# Nanobody substitutions against a Caulobacter 2'-5' RNA ligase

The target was the 2'-5' RNA ligase of Caulobacter.

Target sequence: MPDTLQLGLPGLESPTPTDRLMFLLYPDRRTAERIALEAARLKRASGLAGPLLQTGRLHITLHHLGDYAGLPNDIVSKGRFAGDAVEAGAFEVVFDRAASFANRSGNNPFTLQGGEGIQPLIAFQKALGEKMAGAALRPDRSFTPHITLLYDRQVMPEQAITPISWTVSRFALVQSKLGRTQHIVLREWDLG

Starting nanobody, numbered sequentially along the chain: EVQLVESGGGLVQPGGSLRLSCAASGFTVSRSNMAWFRQAPGKEREFVAESLASGTKYYGASVVGRFTMSRDDSKNTVYLQMNSLRAEDTAVYYCAAVVRDSSGRATIYWGQGTLVTVSS

Folding the sequences together gives this model.
């Protein structure tokens, strides 16, 4: 059935989202490999059963722009315009602890987290949010920087790790195919 | 000082055409990403078109095939040619620019807007 005949009918159920649009960043290859090694050590030491995320999928989500049944050109174009307006240099981040977030589904992300060493990342996420607002997008109101290592039924308390640090020099606008663990980079930007 | 001044809005019948202009001062259009947005009463501002400094162009799904964005670098001006206009194109149209200073700092600037009314 064509959906166009129903566009003017309030209250109709929205289609199930298939795509998620995000700003995110990836660690460089060497750092991602260091994170993957630490993740394997932590999984073994903690007795966690969930499979490790692939090294190439390790990332930090900066802003969630929305979930859609097919990405609207409008939101993608606003995302590109916002990213184009970012004025930031590269910055260092340090992740020095690991902890789980509790999830209603019981599929709990076990993550790397930080303290003072992630303050430059918080500042960057806020600056990007200001450019998003200037491009008629709605930035995330809260931000807890983290790198998901795996999902598990167990919830691990916070624990210290040997710090992992690197220089963040790029960020990306990314389409995630929900249910397919596939990220498509729509645009990348170099920092300073 | 950076300024963007839109003109060319007005009343037009459905199926008609209009050409909007955005005259820029205080920066060089040829080096900047330029865009058109619109806002209908009671609605959020909507992306219409973007022209990158590189020449790459993007269009909103609701206008693709009907609207064409162009630049005239010698006049430091961008244009929006709007064809096959529909009632739903009624909005205030805004020009926007990403302007980088000599330090690489980027700021988004907005024009004042020009009203386009599509009505029989």
């Amino acid at each position: 059935m064509p959906d166009t005949l129903q566009l003017g009918l309030p209250g109709l159920e929205s289609p199930t989202p298939t795509d998620r649009l995000m700003f995110l960043l990836y660690p460089d290859r060497r750092t991602a490999e260091r994170i993957a090694l630490e993740a394997a050590r932590l999984k073994r030491a903690s007795g966690l059963a969930g499979p490790l995320l692939q090294t190439g999928r390790l990332h930090i989500t900066l802003h969630h722009l929305g979930d859609y049944a097919g990405l609207p050109n409008d939101i993608v174009s606003k995302g590109r315009f916002a990213g184009d307006a970012v004025e930031a240099g590269a910055f260092e981040v340090v992740f020095d602890r690991a902890a789980s977030f509790a999830n209603r589904s019981g599929n709990n992300p076990f993550t790397l987290q930080g303290g003072e060493g992630i303050q430059p990342l918080i500042a960057f996420q806020k600056a990007l949010g200001e450019k998003m607002a200037g491009a008629a997008l709605r930035p995330d109101r809260s931000f807890t920087p983290h790198i998901t290592l795996l999902y598990d039924r167990q919830v691990m308390p916070e624990q210290a790790i040997t710090p992992i640090s690197w220089t963040v020099s790029r960020f990306a606008l990314v389409q995630s195919k929900l249910g397919r663990t596939q990220h498509i980079v729509l645009r990348e930007w170099d920092l300073g | 000082e950076v300024q963007l001044v839109e003109s060319g809005g007005g009343l037009v019948q459905p199926g008609g055409s209009l050409r909007l202009s955005c005259a820029a001062s205080g920066f060089t259009v040829s080096r900047s990403n330029m865009a058109w947005f619109r806002q209908a009463p009671g609605k959020e501002r909507e992306f219409v078109a973007e022209s990158l400094a590189s020449g790459t162009k993007y269009y909103g799904a609701s206008v693709v095939g009907r609207f064409t964005m162009s630049r005239d670098d010698s006049k430091n001006t961008v244009y929006l040619q709007m064809n096959s206009l529909r009632a739903e194109d009624t909005a205030v149209y805004y020009c926007a620019a990403v302007v980088r200073d000599s330090s690489g700092r980027a700021t988004i600037y907005w024009g004042q807007g020009t009203l386009v009314t599509v009505s029989s």

All structures and binding effects described here were computed rather than measured, and they may be mistaken.

## 1. R100Y

The substitution R100Y, in CDR3 of the nanobody, was predicted to weaken binding greatly. In the starting design, R100 formed a hydrogen bond to the backbone of the target's D84. With tyrosine in its place, no reliable model of the complex emerged. A long, flexible, positively charged side chain probably suits this acidic part of the target better than a rigid ring does. The starting design remained the incumbent, the best design so far.

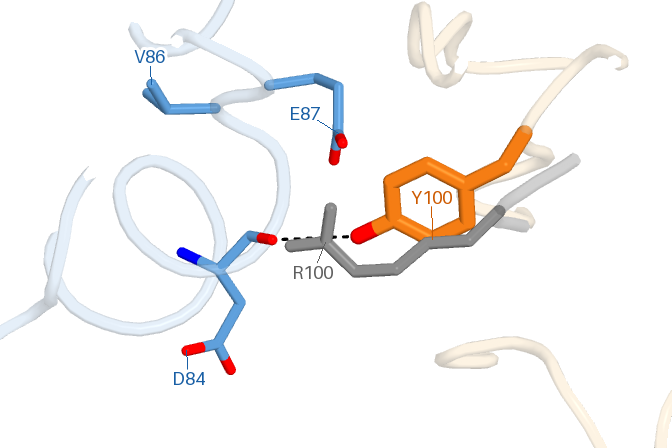
R100Y near target residues D84, V86 and E87, with the old side chain in gray, the new one in orange and the target's residues in blue. In every panel, a dashed line is a polar contact in that particular model; the text counts only contacts that most of the models share.

## 2. L52A

With L52A, in CDR2, predicted binding was greatly improved. The leucine had only grazed the target's D84 and R187, and the alanine made no consistent contact at all, so the gain could not be traced to a new interaction at this position. One possibility is that a bulky hydrophobic group was poorly placed beside these charged residues, and that trimming it let the surrounding surface settle. This variant became the incumbent.

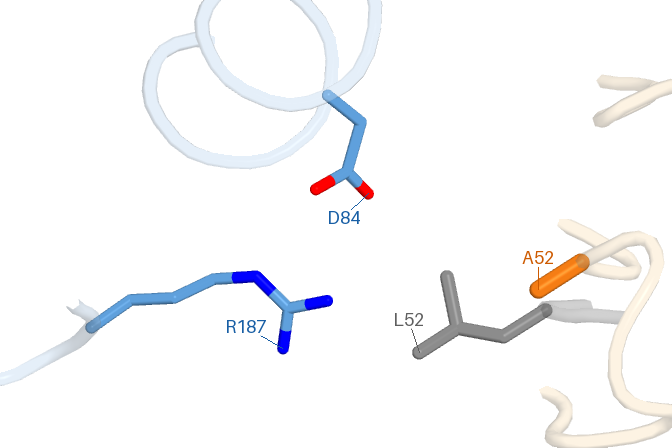
L52A with target residues D84 and R187.

## 3. A106G

The CDR3 substitution A106G had a large negative predicted effect. The alanine had rested against the target's A85 and E87 and made a backbone hydrogen bond to K131, whereas glycine only brushed these residues. Elsewhere, the nanobody's A61 lost its hydrogen bond and packing with the target's N73. A salt bridge from nanobody E44 to target R138 appeared, as did packing of nanobody R105 on target E87, but these did not compensate.

Glycine removes a methyl group and frees the backbone, which may explain why even a main-chain bond was lost. A106 was retained.

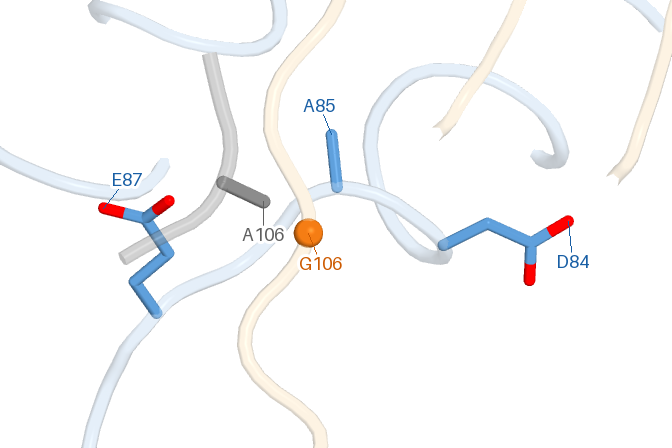
A106G with target residues D84, A85 and E87.

## 4. Y58I

Y58I, in CDR2, was strongly disfavored by the calculation. The tyrosine had lain against the target's R80, and the isoleucine variant could not be placed on the target with confidence. An aromatic ring offers a broad, electron-rich face to an arginine side chain, which a branched aliphatic group presumably could not reproduce. The incumbent kept its tyrosine.

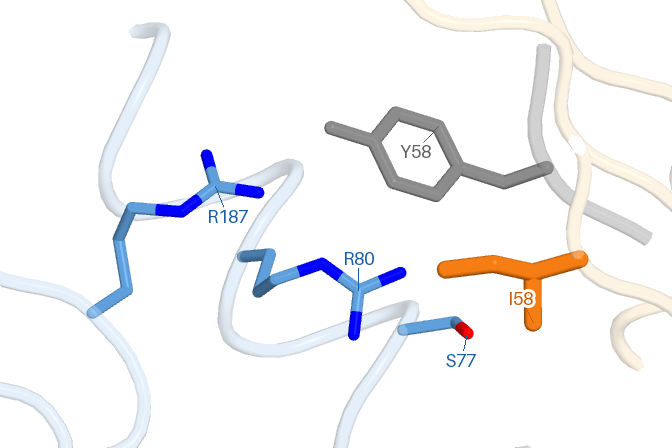
Y58I with target residues S77, R80 and R187.

## 5. V98K

The variant carrying V98K, in CDR3, showed sharply reduced predicted binding. The valine had packed against F81 and A85, a nonpolar patch on a target helix, and the lysine variant gave no dependable bound structure. The likely difficulty was the cost of burying a charged amine against that patch, even with the target's acidic D84 nearby. The substitution was discarded.

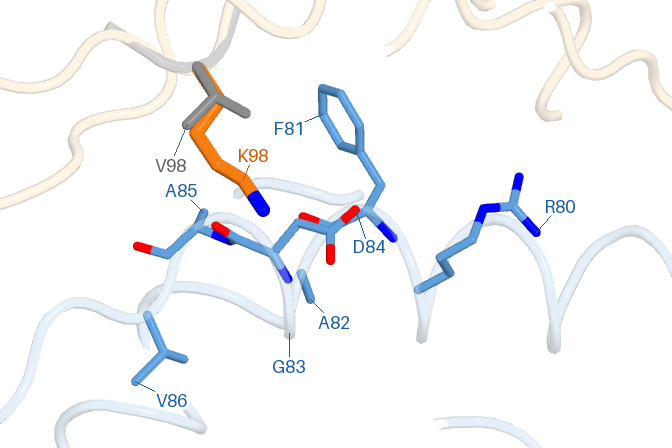
V98K, with the variant superimposed on the earlier design's pose, beside target residues R80 to V86.

## 6. V98I

At the same position, V98I was predicted to strengthen binding. Isoleucine preserved the valine's packing on the target's F81 and A85 and also reached D84. It has the same branched, nonpolar character with one more carbon, so it probably filled the space against the helix more completely without the penalty of a charge. The variant, now carrying both L52A and V98I, became the incumbent.

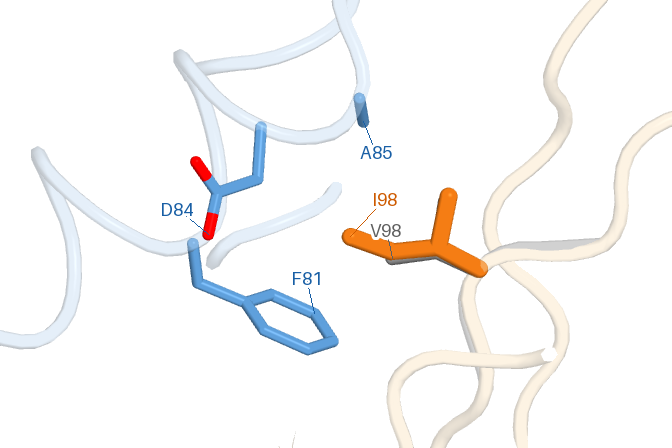
V98I with target residues F81, D84 and A85.

## 7. Y58D

For the CDR2 substitution Y58D, the predicted effect was negative. In place of the tyrosine's packing on the target's R80, the aspartate formed a salt bridge with that arginine and a hydrogen bond to S77. However, the nanobody's E50 lost its own salt bridge to R80, and its E46 came close to the like-charged D74 of the target.

The new ion pair thus seems to have replaced an existing one while giving up the ring's packing. A complementary charge must be judged by what it displaces as well as by what it adds. The incumbent stood.

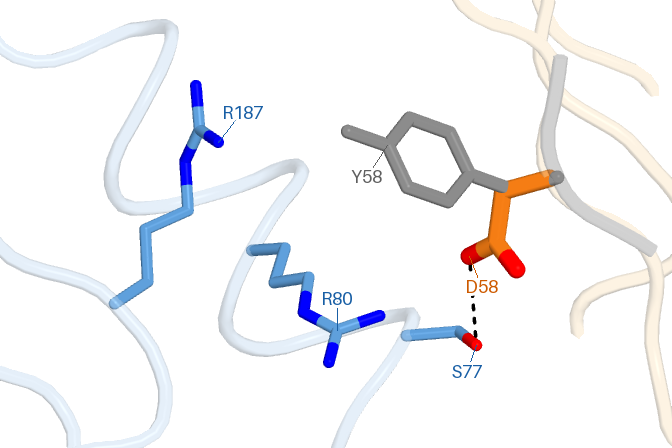
Y58D with target residues S77, R80 and R187.

## 8. Y58R

Y58R reduced predicted binding. The arginine still packed on the target's R80, as the tyrosine had, but it set one positive charge beside another. The nanobody's E50 also lost both its salt bridge to R80 and its packing on the target's F81.

Aliphatic, acidic and basic replacements had all fared worse than tyrosine. Together they suggested that a neutral aromatic ring can cover R80 while leaving it free to pair with E50. Y58 was kept.

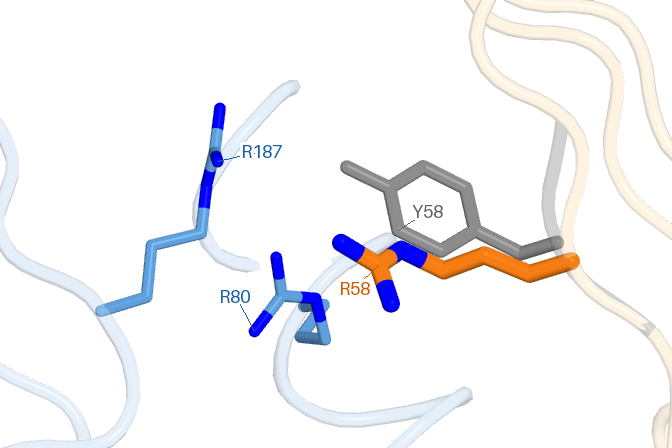
Y58R with target residues R80 and R187.

## 9. G104N

G104N, in CDR3, left predicted binding essentially unchanged. Both glycine and asparagine made only glancing contact with E87, in a loop of the target. The position apparently lay far enough toward the edge of the interface to accept a polar side chain without profiting from it. The substitution was not carried forward.

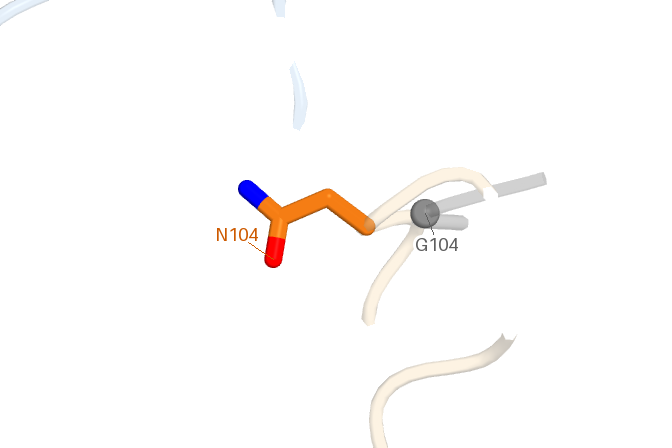
G104N, with no target residue near enough to be drawn.

## 10. I108Y

The CDR3 substitution I108Y was disfavored by the calculation. Isoleucine had packed against the target's F81, A85 and G134. Tyrosine kept those contacts and added both packing on K131 and a hydrogen bond to its backbone. Its neighbors in the nanobody suffered, however: A96 lost contact with F81, and W110 lost its hydrogen bond to the backbone of G134. The nanobody's E46 also approached the target's acidic D74.

The larger ring may have made room for itself at the expense of the surrounding fit. The incumbent was retained.

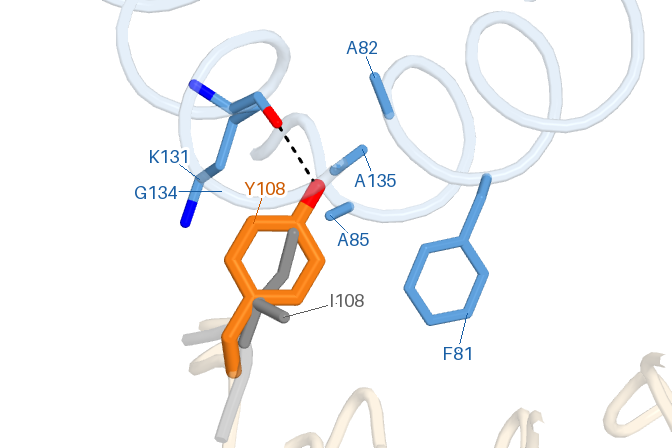
I108Y with target residues F81, A82, A85, K131, G134 and A135.

## 11. I108E

I108E was predicted to weaken binding severely. Where isoleucine had rested on the target's F81, A85 and G134, glutamate left the calculation without a trustworthy complex. These residues present a largely nonpolar surface that would do little to repay a carboxylate for shedding its water, and the nearby K131 of the target evidently offered no rescue. The variant was set aside.

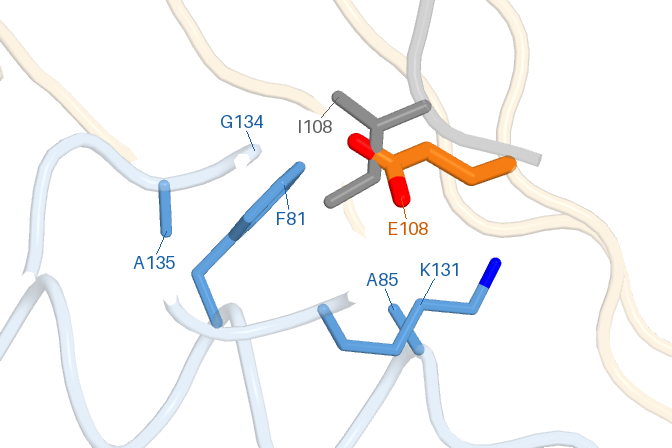
I108E with target residues F81, A85, K131, G134 and A135.

## 12. I108L

With I108L, the predicted effect was strongly negative. Leucine still packed on the target's F81 and A85 but no longer met G134. The nanobody's W110 lost its hydrogen bond to the backbone of G134, and its A106 lost the backbone bond to the target's K131. In the framework, F37 shifted from the target's K78 to A135, while F47 picked up contact with K78.

Leucine and isoleucine have the same atoms and differ in where the side chain branches, so hydrophobicity alone was not enough. Taken with the tyrosine and glutamate variants, this pointed to a site that needs a particular nonpolar shape to keep the neighboring hydrogen bonds aligned. I108 stayed.

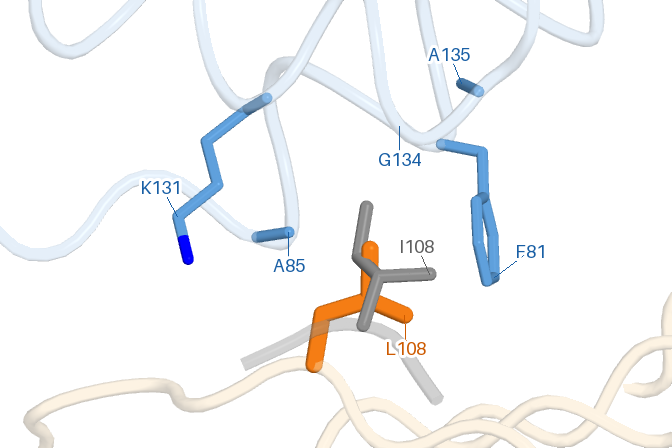
I108L with target residues F81, A85, K131, G134 and A135.

## 13. T107N

Predicted binding was about the same after T107N, in CDR3. The threonine had been in only marginal contact with the target's K131, and the asparagine formed a hydrogen bond to it. At the same time, the nanobody's R100 lost its hydrogen bond to the backbone of the target's D84. The gain and the loss may have cancelled, or an exposed bond to a flexible lysine may have been worth little. The incumbent was not replaced.

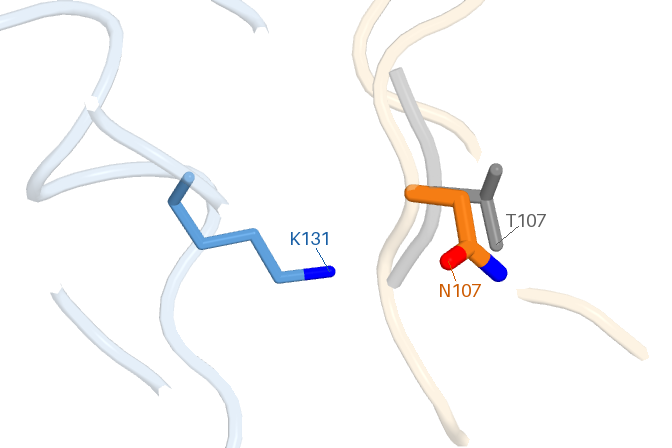
T107N with target residue K131.

## 14. A97Y

A97Y, near the start of CDR3, greatly reduced predicted binding. The alanine had made only slight contact with the target's F81, and the tyrosine variant yielded no convincing bound arrangement. So slight a contact did not explain the loss. Position 97 lies between the nanobody's A96 and I98, both of which packed on F81, and a large ring there may have distorted the base of the loop. The alanine was retained.

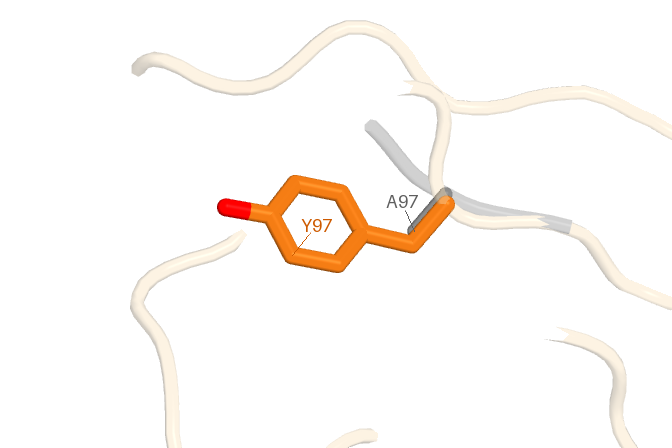
A97Y, with the variant superimposed on the earlier design's pose and no target residue near enough to be drawn.

## 15. R105H

The CDR3 substitution R105H was neutral in its predicted effect. Arginine had only skimmed the target's E87, and histidine skimmed E87 and K131. Although the arginine was near an acidic residue, it had formed no steady salt bridge, so giving up its charge probably cost little. The incumbent remained in place.

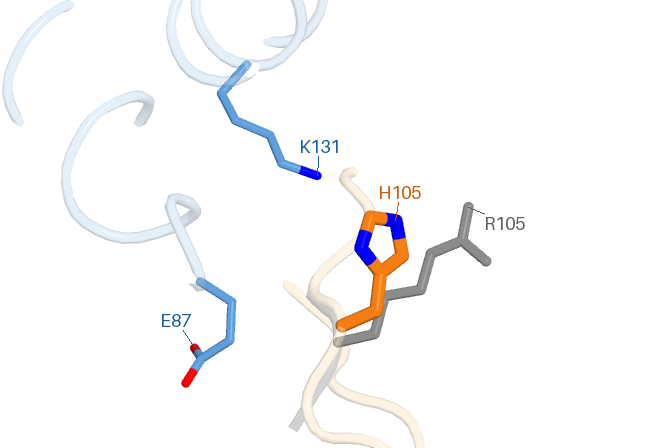
R105H with target residues E87 and K131.

## The final design

The best design overall was the variant from trial 6, carrying L52A and V98I. Its predicted binding was greatly improved over that of the starting nanobody, and its interface was modelled with confidence.

Final sequence: EVQLVESGGGLVQPGGSLRLSCAASGFTVSRSNMAWFRQAPGKEREFVAESAASGTKYYGASVVGRFTMSRDDSKNTVYLQMNSLRAEDTAVYYCAAIVRDSSGRATIYWGQGTLVTVSS

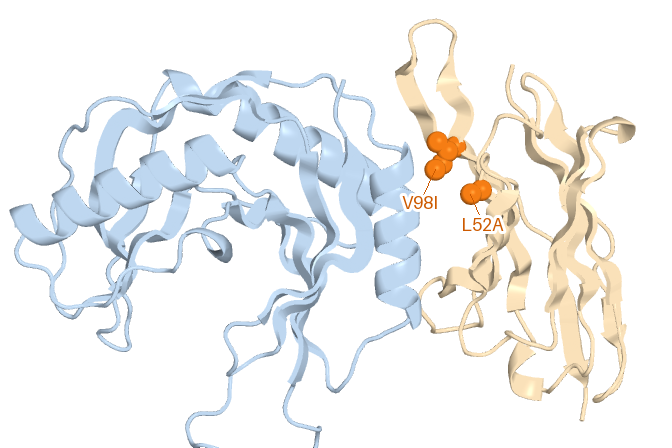
The whole final complex, with the target in pale blue, the nanobody in pale orange and the side chains that differ from the start as orange spheres.

## What the target wants from a binder

The predictions favored close, largely nonpolar packing around the target's F81, A85 and G134. The nanobody's A35, F37, E50, A96, I98 and I108 surrounded F81. Isoleucine was the best side chain tried at both 98 and 108, and the charged replacements at these positions were strongly disfavored. At 108, shape mattered too, since neither leucine nor tyrosine could stand in.

Around this core, the calculation preferred tyrosine at nanobody position 58, lying against the target's R80 while E50 supplied the opposing charge. It preferred arginine to tyrosine at 100, reaching the backbone of the target's D84, and alanine to glycine at 106, bonded to the target's K131. Further modelled hydrogen bonds ran from the nanobody's N33, R45, F47, A61 and W110 to the target's D84, K78, D74, N73 and G134, respectively, although those positions were never varied.

Small side chains were favored at nanobody positions 52 and 97, while the substitutions tried at 104, 105 and 107 made little predicted difference. The predictions argued against charge in the nonpolar core, against bulk at the base of CDR3, and against new contacts gained by disturbing those of neighboring residues.